# Fitting a minibinder to an archaeal PepSY domain

The binder covers a face of β-strands, rich in hydrophobic side chains and bordered by loops, on a PepSY domain-containing protein from a Candidatus Woesearchaeota archaeon. Helix 3 of the 71-residue minibinder lies across the strands, while helix 1 mainly meets the target's C-terminal stretch.

Target sequence: MEFKEALELLKKSDVFKEWKDKNKECYLSFGFHMVEDKSWKIGYYDPSDDKVTSFDVSKEKVTIEPEEEVFKKEKTKVENLDPEKVKIDFVAAVKIAKDLQEAKYEQDKPTKIFGIIQHLDIGQVWNITFVTQRFNTLNVKVDAAEGDVKEENLASLMDWKAK

Starting binder: QNELKAIVDKLKPFFTDPELEEIKKTLGKIDEVRKNGGSEEEKKEVYRLLDEVLDLLIYAMMRYYAFYGRQ

Structure prediction before any mutation:
Amino acid sequence: MEFKEALELLKKSDVFKEWKDKNKECYLSFGFHMVEDKSWKIGYYDPSDDKVTSFDVSKEKVTIEPEEEVFKKEKTKVENLDPEKVKIDFVAAVKIAKDLQEAKYEQDKPTKIFGIIQHLDIGQVWNITFVTQRFNTLNVKVDAAEGDVKEENLASLMDWKAK
Amino acid sequence: QNELKAIVDKLKPFFTDPELEEIKKTLGKIDEVRKNGGSEEEKKEVYRLLDEVLDLLIYAMMRYYAFYGRQ
């Protein structure tokens, strides 16, 4: 199931419609998916209190998750995600990132692959992350409209800095 | 194994309380299995437990990228 299908299932669900009627100022901010999973996590940002409400979306059901706080750098706005400008689907974005991983990072075979569709300062991107059993990560940001690789970063989770 | 504990500590703010409890429990199981020897069954169990920890780390990374790392 691709992101746009998951988003349509969410929008048709009673749980989302009831929630959205009470939260009209909240807007779509991200989608998350792991390769081999059947579900998506889709998040809506509330600019009034800097919180996110996430929904777990599968073909079988839609569930709402508790609100979570967003810790962001000062004055950094969480940008809305416009799905109409997303032209590259998840499978294509993973293939682009995987071709790069195999060409430049072949010794670090991935155990898990996940992606986040989001609107960053560099535009709307598929933020694709490969994680190995040695806890190395390869992060590849693929432009969601054109498919060019905007960023790539190899790091160990041991050296990962959560500011 | 000590590397895993350090990674969990760095990502601690990005776990829910149930997730953090599950990670601590799973790391304890890994330590116990490694202490008791290395049969093929025990090695498979360690890999399965490591995969479980990896999934929880991925949800923490997702929160970092989606909620907190938008600078």
């Amino acid at each position: 199931m691709e992101f746009k299908e998951a988003l349509e299932l969410l929008k048709k669900s009673d749980v989302f419609k009831e929630w959205k009627d009470k939260n009209k100022e909240c807007y779509l901010s991200f989608g998350f998916h792991m390769v081999e999973d059947k579900s998506w996590k889709i998040g809506y940002y509330d600019p009034s209190d800097d919180k996110v409400t996430s929904f777990d979306v599968s073909k079988e059901k839609v569930t709402i998750e508790p609100e979570e706080e967003v810790f962001k750098k000062e004055k950094t706005k969480v940008e809305n995600l416009d799905p109409e400008k997303v032209k590259i689907d998840f499978v294509a974005a993973v293939k682009i990132a995987k071709d790069l991983q195999e060409a430049k990072y072949e010794q670090d075979k991935p155990t898990k692959i996940f992606g986040i569709i989001q609107h960053l300062d560099i535009g709307q991107v598929w933020n694709i992350t490969f994680v190995t059993q040695r806890f190395n990560t390869l992060n590849v940001k693929v432009d969601a409209a054109e498919g060019d690789v905007k960023e790539e970063n190899l790091a160990s989770l041991m050296d990962w800095k959560a500011k | 194994q000590n590397e895993l504990k350090a990674i969990v500590d760095k990502l601690k703010p990005f776990f829910t309380d149930p997730e953090l409890e599950e990670i601590k429990k799973t790391l304890g199981k890994i330590d116990e299995v490694r202490k008791n020897g290395g049969s093929e069954e025990e090695k498979k169990e360690v890999y399965r437990l490591l995969d479980e920890v990896l999934d929880l780390l991925i949800y923490a990374m997702m929160r970092y990228y989606a909620f907190y790392g938008r600078q």

All structures and binding outcomes here are computational estimates, and none has been measured. Each mutant is built on and compared with the incumbent, the best design so far.

## Mutant 1

Q: Binder Leu4, in helix 1, rests against target Phe135. What does Leu4→Arg do?

A: Predicted affinity falls, so the starting design stays. Arg4 finds no steady partner, the pose shifts, and binder Ile7 loses target Phe135 and Met158. A charged side chain probably suits this hydrophobic spot poorly.

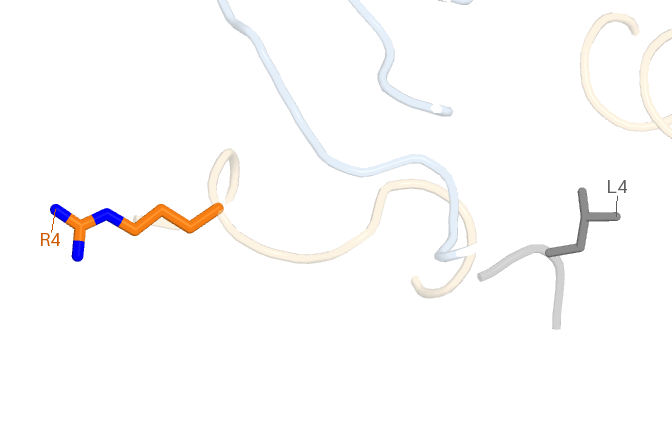
Leu4→Arg, with the old binder laid onto the new pose, the old side chain gray and the new one orange; target residues, blue in close-ups, are too distant to appear here. The close-ups each come from a single predicted structure, whose polar contacts are dashed; a bond that most other predictions lack is treated as absent in the text.

## Mutant 2

Q: Binder Gln1 has no steady target contact. In helix 3, Ala66 touches target Phe30, and Phe67 touches target Phe30, Val52 and Val70. How do Gln1→Ser, Ala66→Leu and Phe67→Trp fare together?

A: The mutant outperforms the start in silico and becomes the incumbent. Ser1 stays free, while the others keep their partners and extend: Leu66 to target Ile116, Trp67 to target Lys72 and Val78. Larger hydrophobic groups plausibly fill this patch better, though no edit is tested alone.

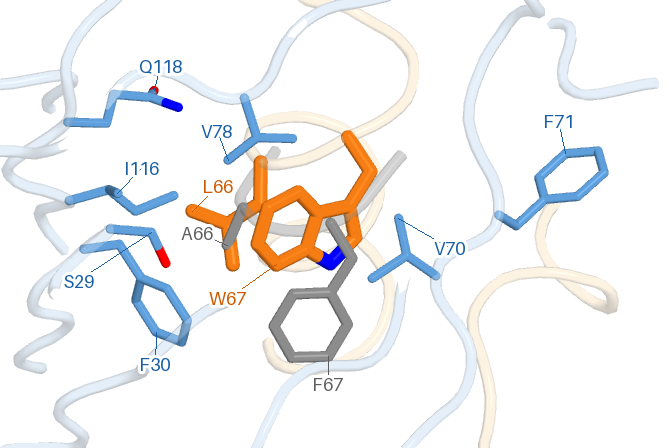
Phe67→Trp and Ala66→Leu with target Phe30, Val70, Val78 and Ile116.

## Mutant 3

Q: Along binder helix 3, Leu54 meets target Thr111, Lys112 and Val131; Ile58 meets target Phe32, Met34, Lys112 and Phe114; and Tyr64 meets target Trp160. What follows from Leu54→Asp, Ile58→Tyr and Tyr64→Leu?

A: Predicted affinity falls sharply, and the edits are dropped. Asp54 has no steady contact, Tyr58 trades target Phe32 for Val131, and Leu64 keeps Trp160. Binder Asp51 also loses its salt bridge to target Lys112. Lost hydrophobic packing and crowding may both contribute.

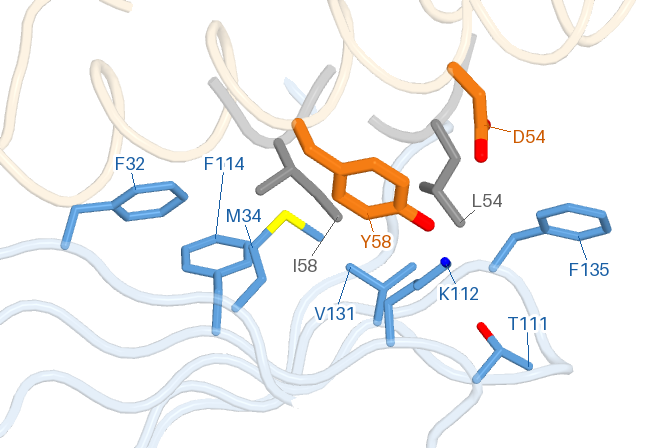
Ile58→Tyr and Leu54→Asp with target Phe32, Met34, Lys112, Phe114 and Val131.

## Mutant 4

Q: Binder Phe14, in helix 1, lies against target Phe71 and Ala162. What is the effect of Phe14→Val?

A: It ranks far lower and is discarded. Val14 only grazes Ala162, and binder Tyr68 loses target Lys72 and Lys73. Valine seems too short to replace a ring that reaches Phe71 and may steady the neighboring packing.

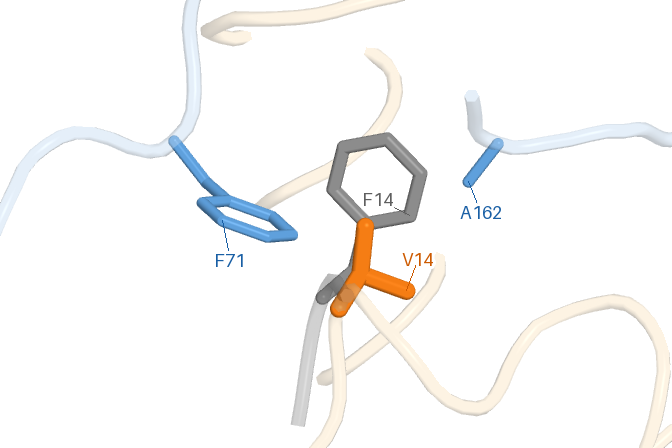
Phe14→Val with target Phe71 and Ala162.

## Mutant 5

Q: Binder Met61, in helix 3, sits among target Phe114, Val131, Thr137, Leu157 and Trp160. How does Met61→Leu compare?

A: Predicted affinity is about level, so the incumbent stays. Leu61 retains only Phe114 and Thr137, suggesting that a hydrophobic side chain can serve here without methionine's reach.

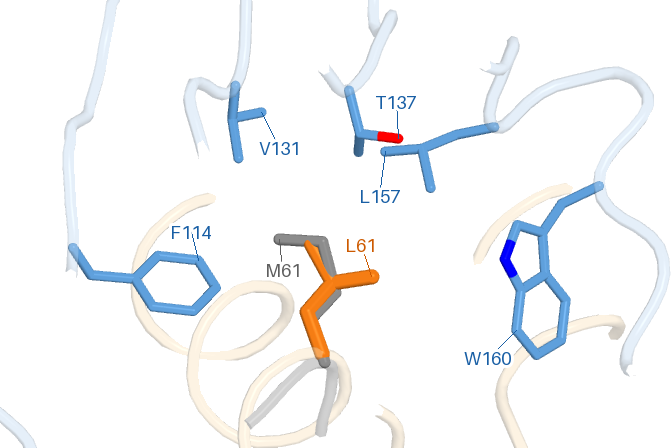
Met61→Leu with target Phe114, Val131, Thr137, Leu157 and Trp160.

## Mutant 6

Q: Binder Phe14 contacts target Phe71 and Ala162, and Leu54 contacts target Thr111, Lys112 and Val131. In the binder's tail, Arg70 touches target Thr76 and Leu120 and hydrogen-bonds to the His119 backbone. What about Phe14→Tyr, Leu54→Phe and Arg70→Met?

A: This set is predicted to weaken binding greatly and is not kept. Tyr14 merely brushes target Trp160, and Met70 retains only Leu120. Phe54 adds target Phe135, but the losses at the other sites may outweigh that.

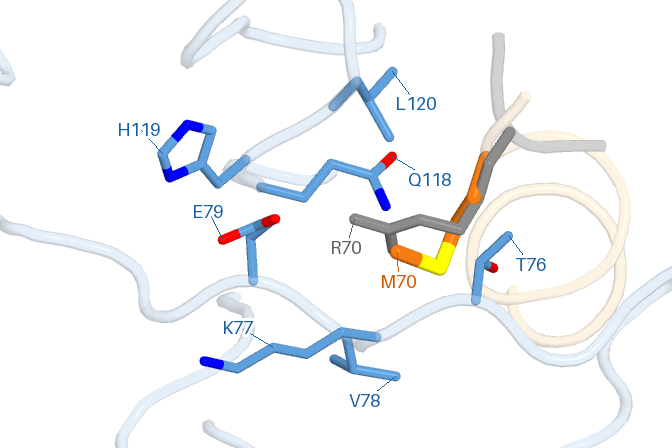
Arg70→Met with target Thr76, His119 and Leu120.

## Mutant 7

Q: Binder Pro13, in helix 1, touches target Phe71. Does Pro13→Gln matter?

A: The ranking hardly moves, and proline stays. Gln13 also touches Phe71, so this contact apparently does not need proline's ring.

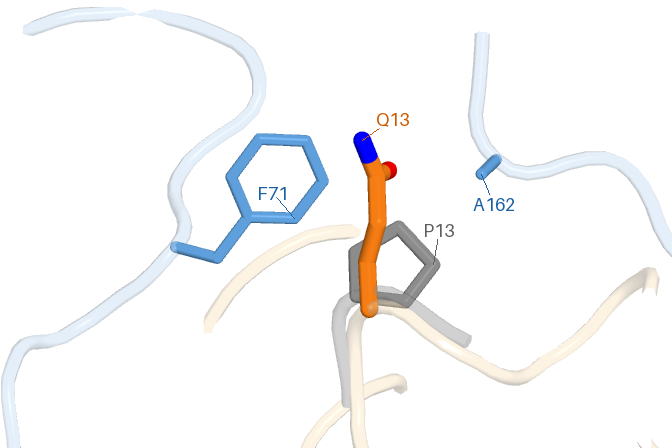
Pro13→Gln with target Phe71 and Ala162.

## Mutant 8

Q: Binder Tyr59, in helix 3, lies on target Phe32, Met34 and Lys41. What happens with Tyr59→Phe?

A: Predicted binding is essentially unchanged, and the edit is not adopted. Phe59 keeps Phe32 and Lys41, which suggests the hydroxyl adds little to the ring's packing.

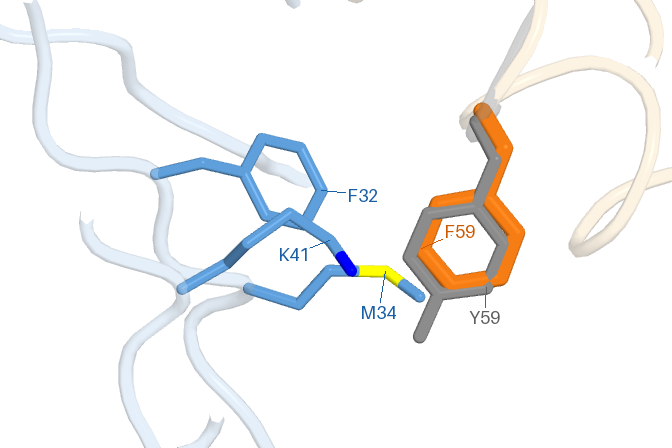
Tyr59→Phe with target Phe32, Met34 and Lys41.

## Mutant 9

Q: Late in binder helix 3, Arg63 forms a salt bridge with target Glu68, and Tyr64 touches target Trp160. Tyr68 covers target Phe71, Lys72 and Lys73 and hydrogen-bonds to the Lys163 backbone. How do Arg63→Pro, Tyr64→His and Tyr68→Leu perform?

A: They underperform badly in silico and are dropped. The salt bridge disappears, His64 keeps Trp160, and Leu68 holds only Phe71 and Lys72. Proline, lacking a backbone NH, may also distort the helix, but the edits cannot be judged separately.

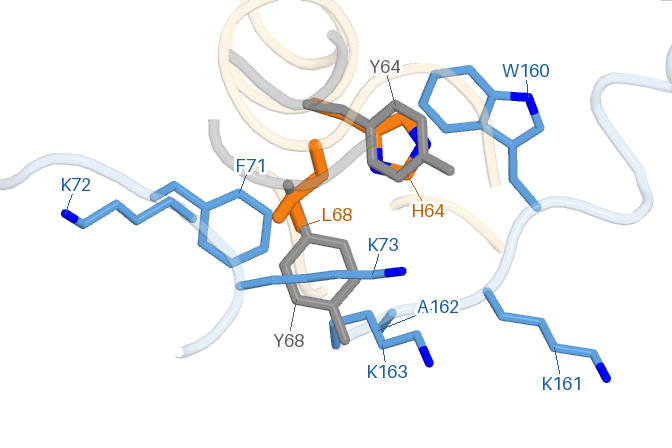
Tyr68→Leu and Tyr64→His with target Phe71, Lys72, Lys73, Trp160 and Lys163.

## Mutant 10

Q: Binder Glu3, early in helix 1, leans on target Met158. What does Glu3→Asn change?

A: The mutant ranks alongside the incumbent, which remains. Asn3 makes the same contact, so the negative charge appears dispensable.

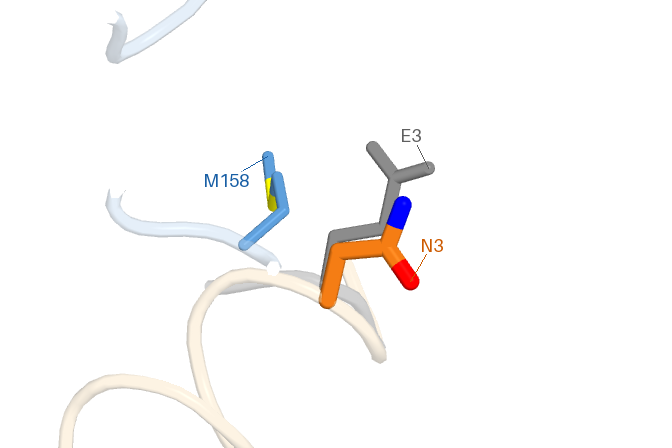
Glu3→Asn with target Met158.

## Mutant 11

Q: In binder helix 1, Lys10 touches target Met158 and hydrogen-bonds to its backbone, Leu11 touches target Trp160, and Phe14 meets target Phe71 and Ala162. What comes of Lys10→Val, Leu11→Ala and Phe14→Tyr?

A: Predicted affinity falls, and none is kept. All three new residues touch Trp160, and Tyr14 retains Phe71, but valine's side chain cannot make the hydrogen bond. That loss and alanine's smaller surface are possible causes.

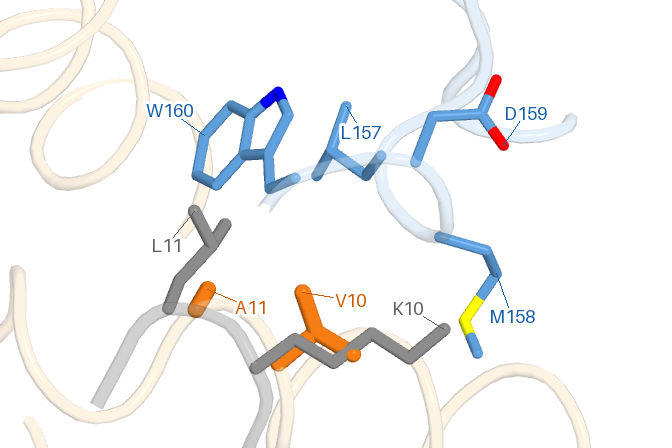
Lys10→Val and Leu11→Ala with target Met158 and Trp160.

## Mutant 12

Q: Binder Leu11 touches target Trp160; Tyr59 touches target Phe32, Met34 and Lys41; and Arg70 meets target Thr76, Leu120 and the His119 backbone. Where do Leu11→His, Tyr59→Phe and Arg70→Leu rank?

A: They rank lower, leaving the incumbent in place. His11 keeps Trp160 and hydrogen-bonds to the target's Met158 backbone, and Phe59 keeps its partners. Leu70 touches target Thr76 and Val78 but loses the hydrogen bond. Since Tyr59→Phe alone is neutral, suspicion falls on the other edits.

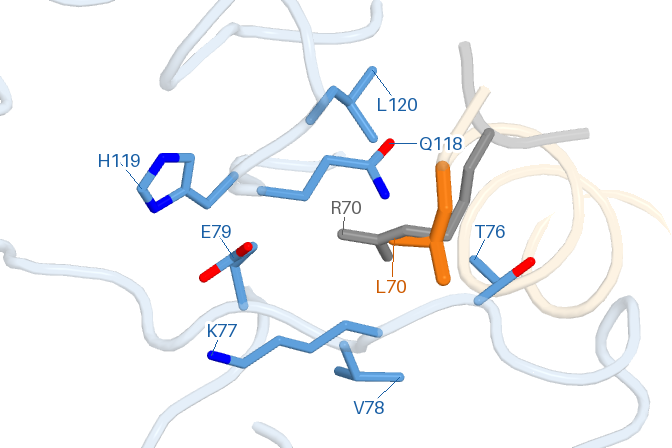
Arg70→Leu with target Thr76, Val78, His119 and Leu120.

## Mutant 13

Q: Binder Ile7, in helix 1, nestles against target Phe135, Leu157 and Met158. What is the result of Ile7→Thr?

A: Predicted affinity holds roughly steady, and isoleucine stays. Thr7 only skims Leu157 and Met158. Binder Leu4 picks up Met158, but the contacts do not fully explain this tolerance.

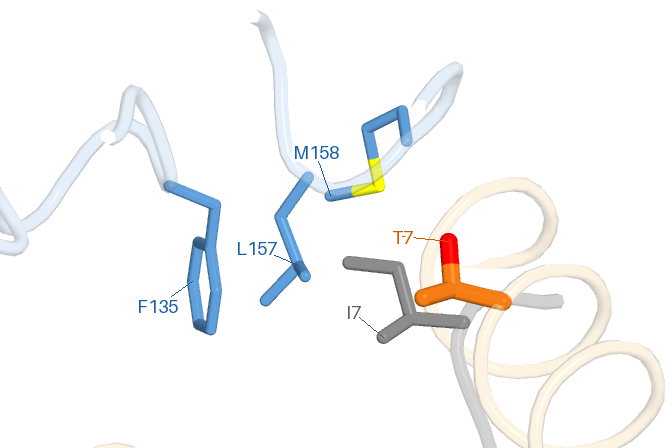
Ile7→Thr with target Phe135, Leu157 and Met158.

## Mutant 14

Q: Binder Arg63 pairs with target Glu68, and Arg70 meets target Thr76, Leu120 and the His119 backbone. The binder's last residue, Gln71, grazes target Asp121, Ile122 and Glu151. How do Arg63→Glu, Arg70→Lys and Gln71→Asn fare?

A: The mutant ranks far lower and is set aside. Glu63 puts a negative charge beside target Glu68, while Lys70 and Asn71 have no steady contacts. Repulsion and a loosened tail could both be responsible.

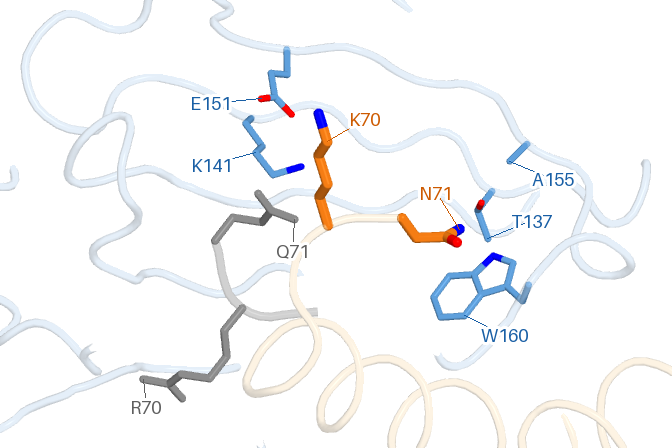
Arg70→Lys and Gln71→Asn, with the old binder laid onto the new pose, near target Thr137, Lys141 and Glu151.

## Mutant 15

Q: Binder Lys10 touches target Met158 and hydrogen-bonds to its backbone. What does Lys10→Asn do?

A: It performs about equally in silico, so the incumbent stands. Asn10 instead touches target Trp160 and bonds to its backbone. One backbone hydrogen bond seemingly substitutes for another.

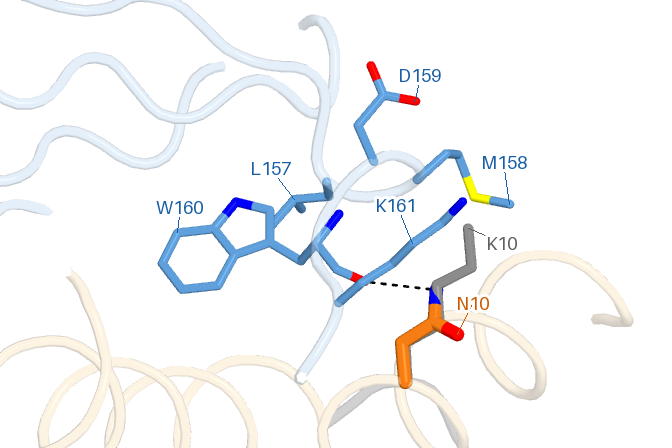
Lys10→Asn with target Met158 and Trp160.

## Mutant 16

Q: Binder Ile7 meets target Phe135, Leu157 and Met158. Tyr65 lies on target Phe114, Ile116, Thr129, Asn139 and Trp160, with a backbone hydrogen bond to Gln118. Tyr68 meets target Phe71, Lys72, Lys73 and the Lys163 backbone. What follows from Ile7→Arg, Tyr65→Ser and Tyr68→Val?

A: Predicted affinity drops steeply, and the edits are rejected. The binder's placement is too uncertain to assign new contacts. Removing two aromatic rings while bringing charge to a hydrophobic patch plausibly costs too much packing.

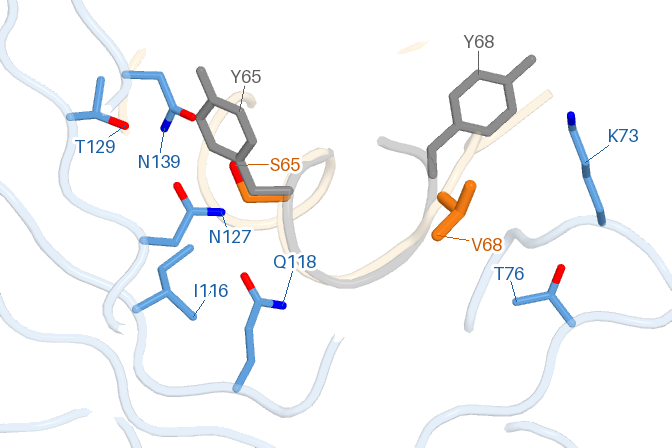
Tyr65→Ser and Tyr68→Val with target Lys73, Ile116, Gln118, Thr129 and Asn139.

## Mutant 17

Q: Binder Gly69, just past helix 3, has no steady target contact. What is the effect of Gly69→Glu?

A: The edit is predicted to strengthen binding and joins the incumbent. Glu69 forms a salt bridge with target Lys141. Binder Arg70 exchanges its His119 hydrogen bond for salt bridges with target Asp121 and Glu151, though it also nears the like-charged Lys141. This charge network probably anchors the tail.

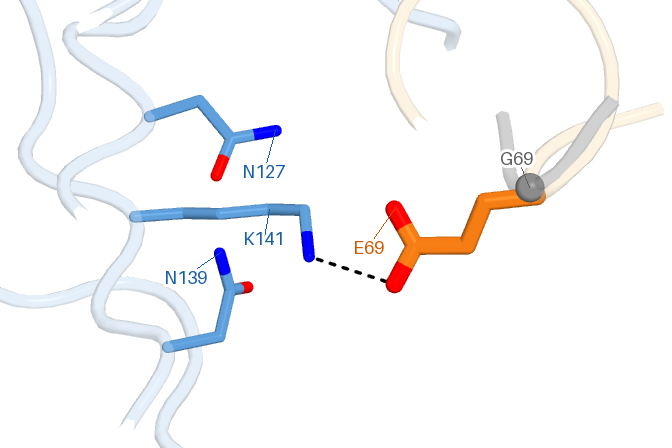
Gly69→Glu with target Asn127, Asn139 and Lys141.

## Mutant 18

Q: Binder Lys10 hydrogen-bonds to the target's Met158 backbone; Ile58 meets target Phe32, Met34, Lys112 and Phe114; and Met61 meets target Phe114, Leu157 and Trp160. How do Lys10→Asn, Ile58→Val and Met61→Leu combine?

A: Predicted affinity rises, and all three are kept. Asn10 bonds to the target backbone at Leu157 and Met158 and touches Trp160. Val58 keeps its partners, while Leu61 adds target Thr137, to which binder Tyr65 now hydrogen-bonds. Lys10→Asn and Met61→Leu are each neutral on the previous incumbent, so the gain may reflect Val58, the combination or the changed background.

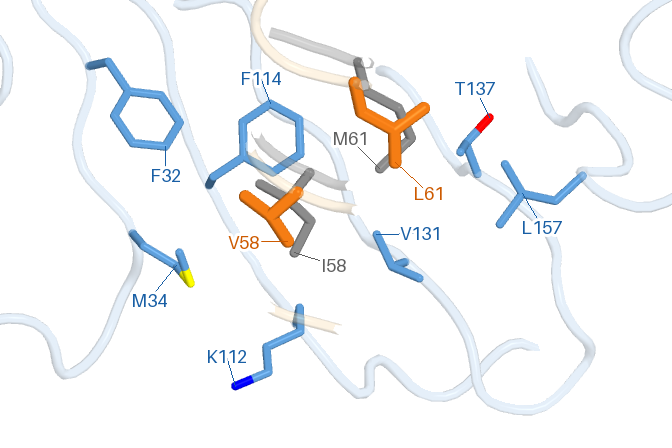
Ile58→Val and Met61→Leu with target Phe32, Met34, Phe114, Thr137 and Leu157.

## What this target wants

Mutant 18 is the best design overall, ranking far higher than the start with a confidently predicted interface. It carries Gln1→Ser, Lys10→Asn, Ile58→Val, Met61→Leu, Ala66→Leu, Phe67→Trp and Gly69→Glu.

Final binder: SNELKAIVDNLKPFFTDPELEEIKKTLGKIDEVRKNGGSEEEKKEVYRLLDEVLDLLVYALMRYYLWYERQ

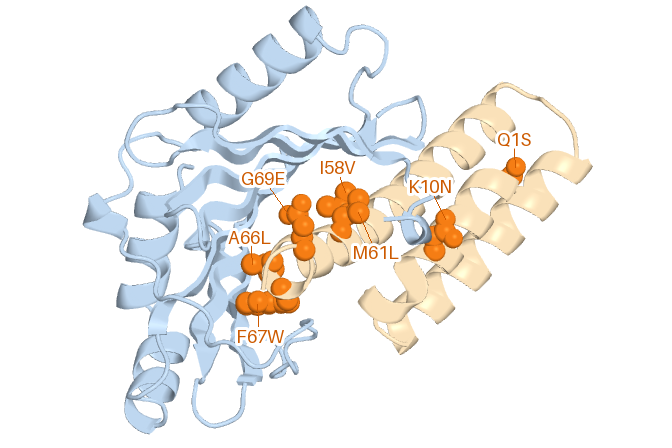
The final complex, with the target pale blue, the binder pale orange and side chains that differ from the start as orange spheres.

The predictions favor a hydrophobic helix 3 across the target's strands. Medium aliphatic residues at binder positions 58 and 61 suit the area around target Phe114, while Leu66 and Trp67 cover the patch around target Phe30. Binder Tyr65 and Tyr68 contribute broad aromatic surfaces. In helix 1, the predictions favor phenylalanine at 14 against target Phe71, and are compatible with a hydrogen-bond donor at 10 facing the target's C-terminal backbone.

Around this core, the favored design matches charges: binder Asp51 and Asp55 with target Lys112, binder Arg63 with target Glu68, binder Glu69 with target Lys141, and binder Arg70 with target Asp121 and Glu151. Binder positions 3, 7, 13 and 59 each tolerate the single edit tested.

The clearest things to avoid, by these predictions, are arginine at binder position 4 and valine at 14. Combined edits also caution, less conclusively, against aspartate at 54, tyrosine at 14 or 58, proline or glutamate at 63, smaller residues at 65 and 68, and replacing Arg70.